Biochemist: The target is a UPF0033 domain-containing protein from Gammaproteobacteria: MSRFCEDVSPSNRSKFCYPPPADQNPMTPIDAELDTSGLNCPLPILKAKKALAGLHSGQVLQITATDPESVRDFQVFSQQMGHTLLEVREEAGRFYFLLRKA

The starting binder is an antibody Fv, with these heavy and light chains: VH: EVQLVQSGAEVKKPGSSVKVSCKASGGTFRSYFVSWVRQAPGQGLEWMGGILVSVGITNYAQKFQGRVTITADESTSTAYMELSSLRSEDTAVYYCARKNLVYISDAISWGQGTLVTVSS VL: NFMLTQPHSVSESPGKTVTISCTRSSGNIGDYLVYWYQQRPGSAPTTVIYRNNNRASGVPDRFSGSIDSSSNSASLTISGLKTEDEADYYCQSSDNNIFYLVFGGGTKLTVL

Backbone model:
């Protein structure tokens, strides 16, 4: 199943995506996606804060990042904001953070 | 199929150090989170720490902070755990375990274990 | 931090069903992923359940994992017990520092 993605700003280096149908994958369900590839600290965190503001409590945001500092940054961010960092994945130089809004 | 092969058993004196290796084959080592877990005779599993290989970030259990060092060498696909200032209560089987961050299935794979005996 | 508490031992007859609990001392069990490991005597652990309720490759479908938010616990359930299921079983979870692992104390399953 394909995902629907929308640009979140006119200068858009990030996207906001709607999730695929729930029956496709045994992994954690994802409610939205945010791509911060190519962005450096602190931009991935700032973009994630904005994306989370548009979600409801309990919804899951997947954030894609390429800055290796993002691994520690998202751990610290989730602890400080009370969000749950459910998973971290890595593929071909990209990190995928699954963050559930408090 | 990924295999984790650990170095052989060791006998050590109190006060010395031990360095155990864990070589991964058949996978993408860079994408691993490698944990070290020990098990004293008749006891449960005790997490010591781990390393996120791609970025070199380590976490250590509080009990071992200051005595354990975990490293990884991508060129040989090998993780290491060094435990210093050994005491008799450090006698245990030391396991490496890995989680592959690339795959959706993140079932953890375990090495065969390395017996470290600390005796005077 | 938090602890995961398991019963020290459980026993049951072949063909029956056993449930091994794993109770989290603080934070919500459902907010963090739970893993279950099996360790037969003299052997390394193997993964049986990952991410709460997914069976690892090669694990029979009589093994299942579940979460109970009301008791703040996870459970490993083994139906149709066989003598080869006799082993130690460990739960493991984390908090927001998902690369900091916490293991339960382990449960010895005896199949009588």
């Amino acid at each position: 199943m394909s995902r629907f993605c929308e640009d979140v700003s006119p200068s858009n280096r990030s996207k906001f995506c709607y999730p695929p149908p729930a029956d496709q994958n045994p992994m954690t369900p994802i409610d939205a996606e945010l791509d911060t590839s190519g962005l450096n600290c602190p931009l991935p965190i700032l973009k994630a804060k904005k994306a989370l503001a548009g979600l409801h409590s309990g919804q899951v945001l997947q954030i894609t990042a390429t800055d290796p500092e993002s691994v520690r940054d998202f751990q610290v961010f989730s602890q400080q904001m009370g969000h749950t960092l459910l998973e971290v994945r890595e593929e071909a130089g990209r990190f995928y953070f699954l963050l559930r809004k408090a | 199929e990924v295999q984790l092969v650990q170095s052989g058993a060791e006998v050590k004196k109190p006060g010395s150090s031990v360095k155990v290796s864990c070589k991964a084959s058949g996978g993408t080592f860079r994408s691993y989170f490698v944990s070290w877990v020990r098990q004293a005779p008749g006891q449960g599993l005790e997490w010591m720490g781990g390393i996120l290989v791609s970025v070199g970030i380590t976490n250590y259990a509080q009990k071992f902070q200051g005595r354990v060092t975990i490293t990884a060498d991508e060129s040989t696909s090998t993780a290491y755990m060094e435990l210093s200032s050994l005491r008799s209560e450090d006698t245990a089987v030391y396991y490496c375990a890995r989680k592959n961050l690339v795959y959706i299935s993140d079932a953890i794979s375990w090495g065969q274990g390395t017996l470290v005996t600390v005796s005077s | 931090n938090f602890m995961l508490t398991q019963p020290h031992s459980v026993s049951e007859s072949p063909g029956k069903t056993v449930t091994i609990s794993c109770t989290r001392s603080s934070g919500n069990i459902g907010d963090y992923l739970v893993y279950w490991y099996q360790q037969r005597p003299g052997s390394a652990p193997t993964t049986v359940i990952y991410r709460n309720n997914n069976r690892a490759s090669g694990v029979p479908d009589r093994f299942s994992g579940s979460i109970d938010s009301s008791s703040n616990s996870a459970s490993l359930t083994i139906s149709g017990l066989k003598t080869e299921d006799e082993a130690d079983y460990y739960c493991q979870s984390s908090d927001n520092n998902i690369f900091y692992l916490v293991f339960g104390g382990g449960t010895k399953l005896t199949v009588l």

Where do they meet?

Structural biologist: Every structure and outcome here is a model's prediction, not a measurement. Numbering runs sequentially along each chain, not by an antibody scheme.

The site centres on a target strand running from Thr84 to Glu90, beside a helix bearing Pro68, Val71 and Gln75. The light chain covers most of the strand and forms salt bridges with target Glu87 and Arg100. Heavy CDR3 meets the Glu90 end, while heavy CDR2 rests against the helix.

Biochemist: What is your verdict on heavy L101H with light I98F?

Structural biologist: Unfavourable; predicted binding goes down. In the baseline, our best design so far, heavy Leu101 lies against target Arg89 and Glu90, and light Ile98 against target Leu85, Glu87 and Val88. The variant cannot be placed reliably. Rigid rings may fit poorly along the strand, but neither change can be blamed alone.

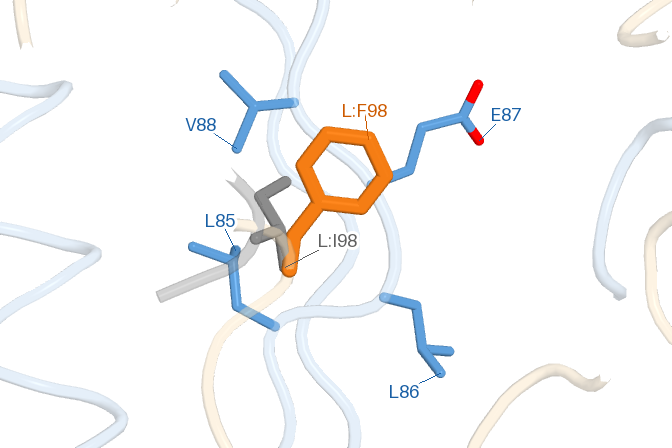
Light I98F near target Leu85, Leu86, Glu87 and Val88, with the old side chain gray, the new one orange and target residues blue. In every panel, a dashed line is a polar contact in that particular model; the description keeps to bonds found in a majority of the models.

Biochemist: Would light Y100N strengthen the grip?

Structural biologist: No, it weakens the modelled grip. Light Tyr100 has no steady hold on the target, so lost contacts don't explain why the pose becomes uncertain with asparagine.

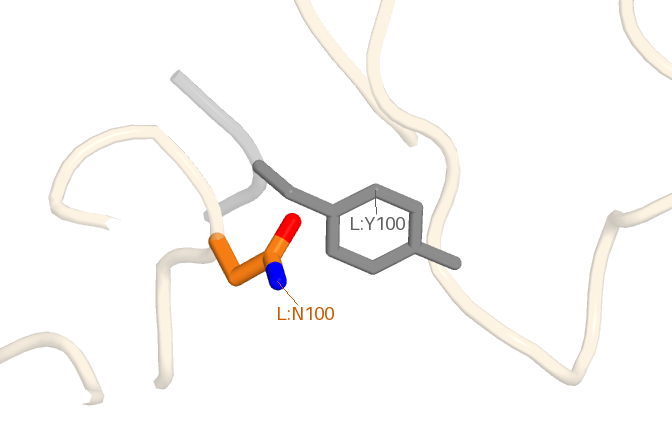
Light Y100N, with no target residue near enough to draw.

Biochemist: Should I prioritize light D31N?

Structural biologist: Not on this baseline; predicted binding falls. Light Asp31 forms a salt bridge with target Arg100. The neutral amide gives up that charge pairing, which may be why no dependable pose emerges here.

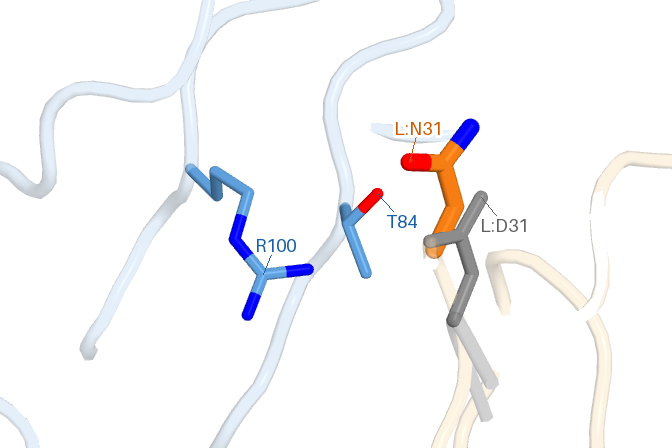
Light D31N beside target Thr84 and Arg100.

Biochemist: How do you judge light Y32N?

Structural biologist: Unfavourably; computed binding drops. Light Tyr32 rests on target Thr84, and the variant's placement is unclear. A small polar side chain probably cannot cover the same surface.

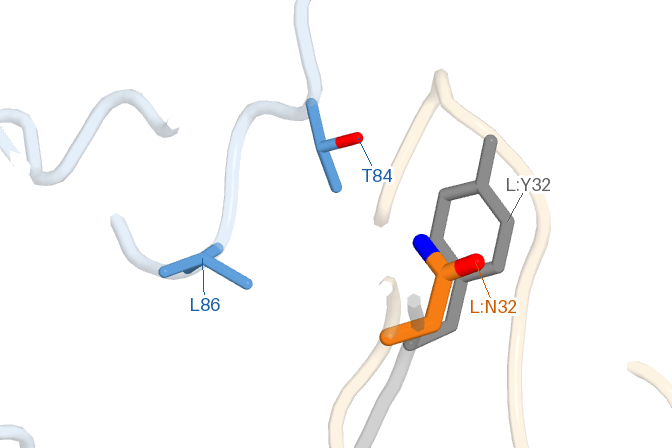
Light Y32N beside target Thr84 and Leu86.

Biochemist: Would heavy V55E with light Y32F tighten the hold?

Structural biologist: No, the hold is expected to loosen, and the pose is unresolved. Heavy Val55 sits against target Pro68 and Phe95, a nonpolar patch likely to disfavour a charge. Light Tyr32 also loses its hydroxyl near target Thr84, so either change could contribute.

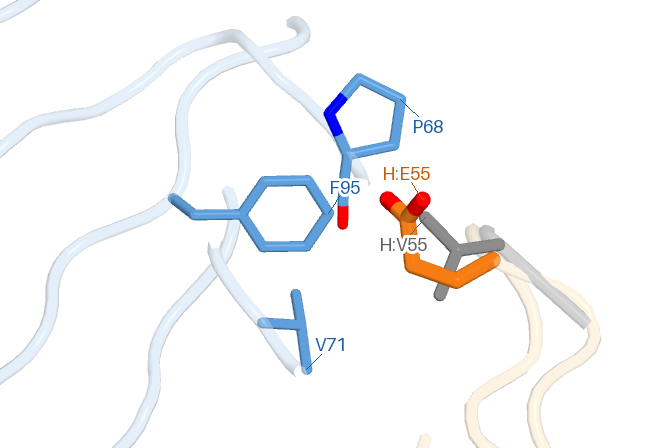
Heavy V55E, overlaid on the baseline pose, near target Pro68, Val71 and Phe95.

Biochemist: Is light L33F with light I98V worth prioritizing?

Structural biologist: Yes; predicted binding rises. Light Leu33 only grazes target Leu86, whereas phenylalanine packs against it. Light Val98 keeps isoleucine's contacts with target Leu85 and Val88, though not Glu87. The ring may fill a gap while the smaller valine still fits the strand, but their effects aren't separated. Both enter the baseline.

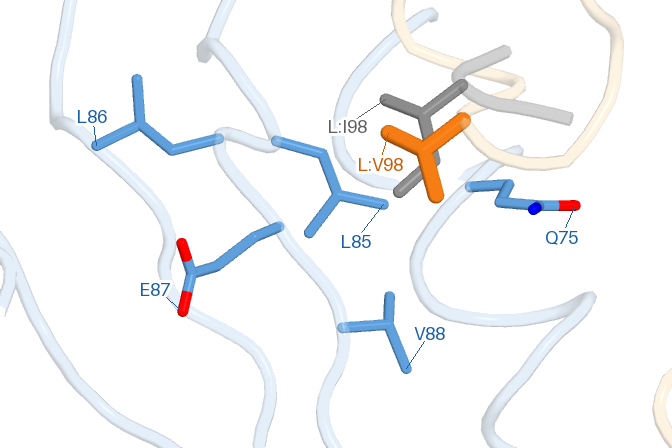
Light I98V among target Gln75, Leu85, Leu86, Equivalent strand neighbours Glu87 and Val88.

Biochemist: What verdict would you give light F33D with light N54D?

Structural biologist: Very unfavourable; predicted binding drops sharply, with no trustworthy pose. Light Asn54 merely brushes target Pro26, while light Phe33 covers target Leu86. Replacing that ring with a charge beside a hydrophobic residue is a plausible cause, although the pair leaves this unproven.

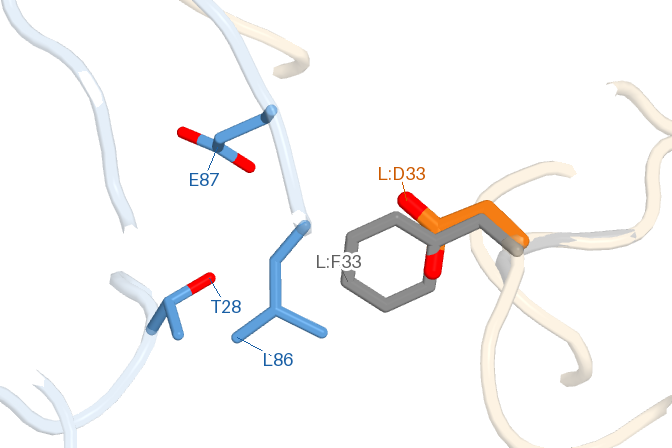
Light F33D, overlaid on the baseline pose, near target Thr28, Leu86 and Glu87.

Biochemist: Would heavy N100D improve the grip?

Structural biologist: No, the modelled grip weakens. Neither residue makes steady contact with the target, and heavy Ser54 even gains a hydrogen bond to target Glu90. The contacts don't account for the decline.

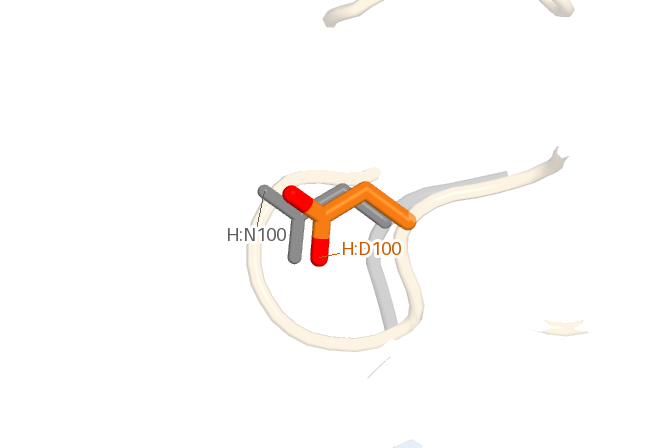
Heavy N100D, with no target residue near enough to draw.

Biochemist: Should I prioritize light Y100N on the present baseline?

Structural biologist: No; predicted binding falls steeply. Again the tyrosine has no lasting target contact, and again the variant's pose is uncertain. The ring might support the binder's own loops, but that is conjecture.

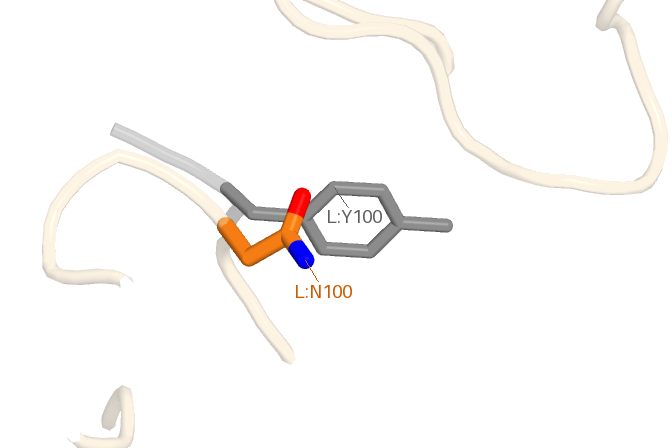
Light Y100N, with no target residue within drawing range.

Biochemist: Your verdict on heavy S31G?

Structural biologist: Strongly unfavourable; computed binding is far lower, and the binder has no clear placement. Heavy Ser31 hydrogen-bonds to target Glu90. Glycine removes the hydroxyl and may also make the loop too flexible.

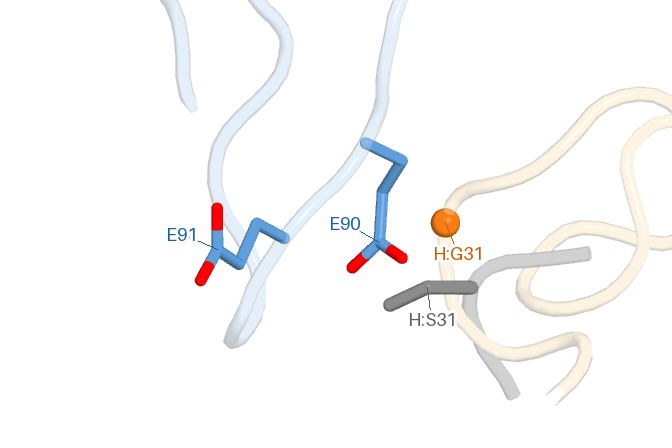
Heavy S31G beside target Glu90 and Glu91.

Biochemist: Would heavy S31N strengthen binding?

Structural biologist: No, it is predicted to weaken greatly, again without a reliable pose. Asparagine can donate hydrogen bonds, so polarity alone seems insufficient. Taken with glycine, this suggests that serine's particular size and geometry suit the approach to target Glu90.

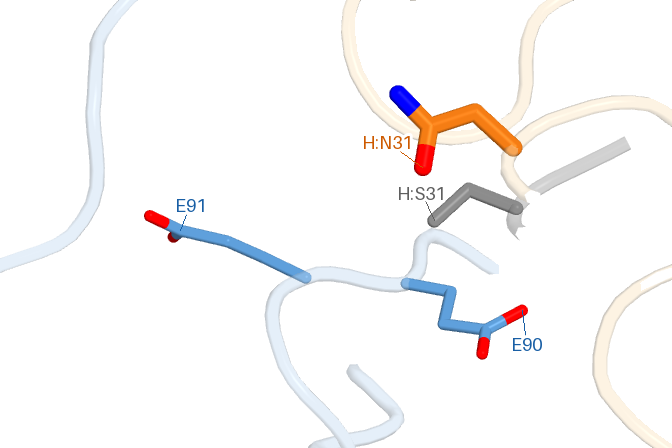
Heavy S31N beside target Glu90 and Glu91.

Biochemist: Does heavy L101S deserve priority?

Structural biologist: No; expected binding falls a long way, and the pose is unsettled. Heavy Leu101 packs against target Arg89 and Glu90 and shares a backbone hydrogen bond with the latter. Serine could in principle keep that bond, so leucine's nonpolar bulk probably helps seat the loop.

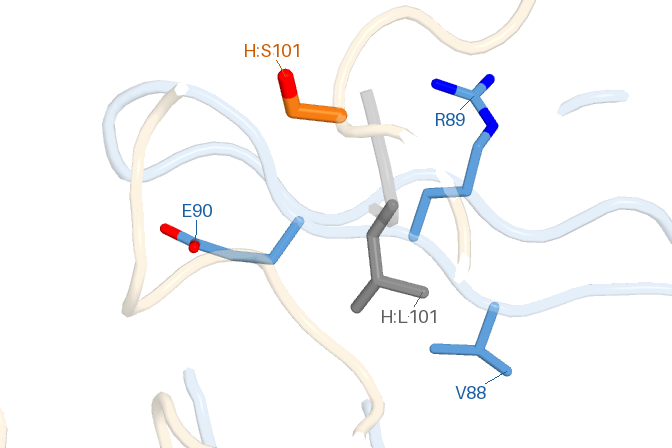
Heavy L101S beside target Val88, Arg89 and Glu90.

Biochemist: How would you rate heavy R30S with light R51W?

Structural biologist: Neutral; predicted binding is about flat. Heavy position 30 only skims target Glu90 either way. Light Arg51 has a salt bridge to target Glu87 and a hydrogen bond to target Thr28. Tryptophan instead lies against target Pro26 and Glu87, hydrogen-bonding to the glutamate.

Elsewhere, heavy Lys99 picks up a salt bridge to target Glu87, heavy Ser31 gains packing against target Glu90, and light Asn97 trades its hydrogen bond to target Gln75 for packing. These exchanges may cancel out, and the baseline stays.

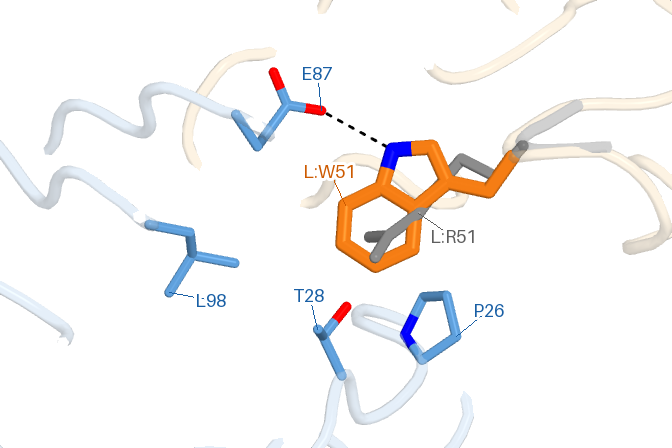
Light R51W among target Pro26, Thr28, Glu87 and Leu98.

Biochemist: Would light D31N strengthen this baseline's grip?

Structural biologist: Yes, it strengthens predicted binding and is carried forward. Light Asn31 rests against target Arg100 in place of the salt bridge. The heavy chain shifts too: its Ser54, Val55 and Ile57 gain contacts with target Glu90, Val71 and Arg72, respectively, while its Leu52, Leu101 and Val102 lose packing against target Val71, Glu90 and Glu91.

The same change is unfavourable before light Phe33 and Val98 are present, so that pair may alter how the binder sits and make the charge dispensable.

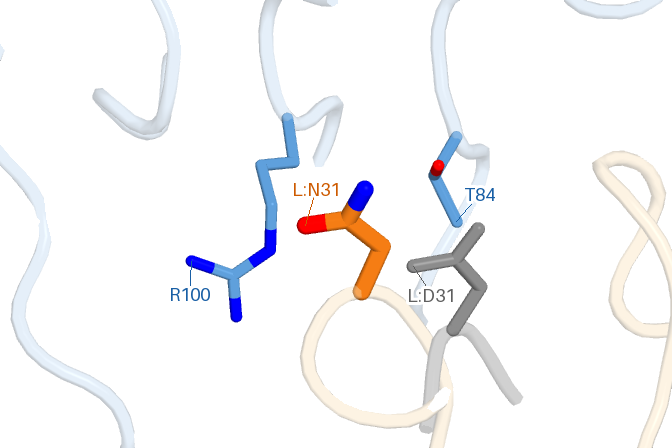
Light D31N near target Thr84 and Arg100.

Biochemist: Should I prioritize heavy L52I?

Structural biologist: Yes; computed binding rises, and it joins the baseline. Both isomers only graze target Val71 and Gln75, with isoleucine also brushing Glu90. Heavy Leu101 and Val102 now pack against that glutamate, so the different branching may act indirectly by positioning heavy CDR3.

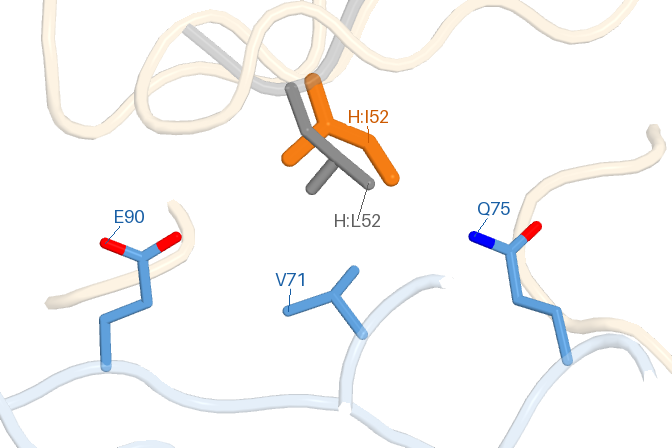
Heavy L52I near target Val71, Gln75 and Glu90.

Biochemist: What is your verdict on heavy N100D with light Y100N?

Structural biologist: Favourable; predicted binding goes up, and both are kept. Heavy position 100 still lacks a steady target contact, and light Asn100 only just reaches target Gln79, so the contacts explain little. Each change is unfavourable alone on earlier baselines. The reversal could reflect their pairing, the intervening changes, or both.

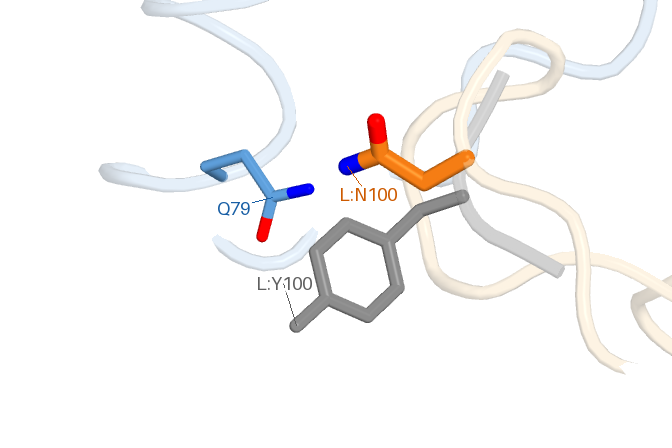
Light Y100N near target Gln79.

Biochemist: Which design comes out best overall?

Structural biologist: That variant, which is predicted to bind far better than the start and has a confidently modelled interface. It carries heavy L52I and N100D with light D31N, L33F, I98V and Y100N: VH: EVQLVQSGAEVKKPGSSVKVSCKASGGTFRSYFVSWVRQAPGQGLEWMGGIIVSVGITNYAQKFQGRVTITADESTSTAYMELSSLRSEDTAVYYCARKDLVYISDAISWGQGTLVTVSS VL: NFMLTQPHSVSESPGKTVTISCTRSSGNIGNYFVYWYQQRPGSAPTTVIYRNNNRASGVPDRFSGSIDSSSNSASLTISGLKTEDEADYYCQSSDNNVFNLVFGGGTKLTVL

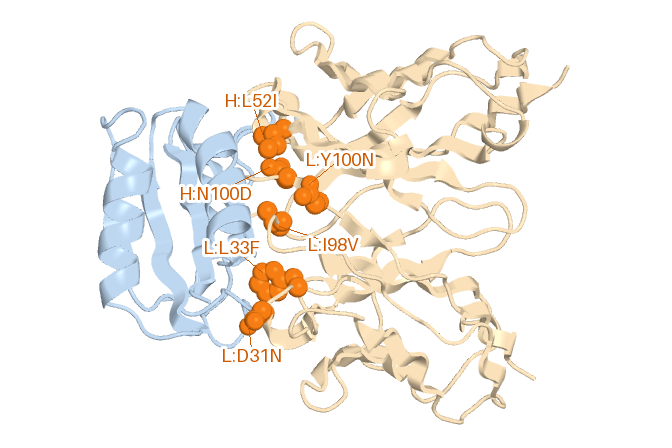
The whole final complex, with the target pale blue, the binder pale orange and side chains that differ from the start as orange spheres.

Biochemist: What does this target want from a binder?

Structural biologist: The predictions favour backbone pairing along the target strand, supported by nonpolar packing. Light Asn96 and Val98 bond to the backbone of target Leu85, and heavy Leu101 to that of target Glu90. Aliphatic side chains appear to suit light 98 and heavy 101, while aromatics at light 32, 33 and 99 cover target Thr84, Leu86 and Val88.

On the helix, hydrophobic heavy Val55 and Ile57 cover the area around target Val71, and polar heavy Asn59, light Asn97 and light Asp95 hydrogen-bond to target Gln75 or Gln79. Heavy Ser54 bonds to target Glu90, and light Arg51 pairs with target Glu87, although a tryptophan-bearing variant does about as well.

The predictions disfavour small polar replacements at heavy 101 and light 32, and glycine or asparagine for heavy Ser31. Paired changes also caution against acids facing nonpolar patches at heavy 55 and light 33. Asparagine at light 31 and 100 and aspartate at heavy 100 are favoured only alongside other changes, so judge them in the design that will carry them.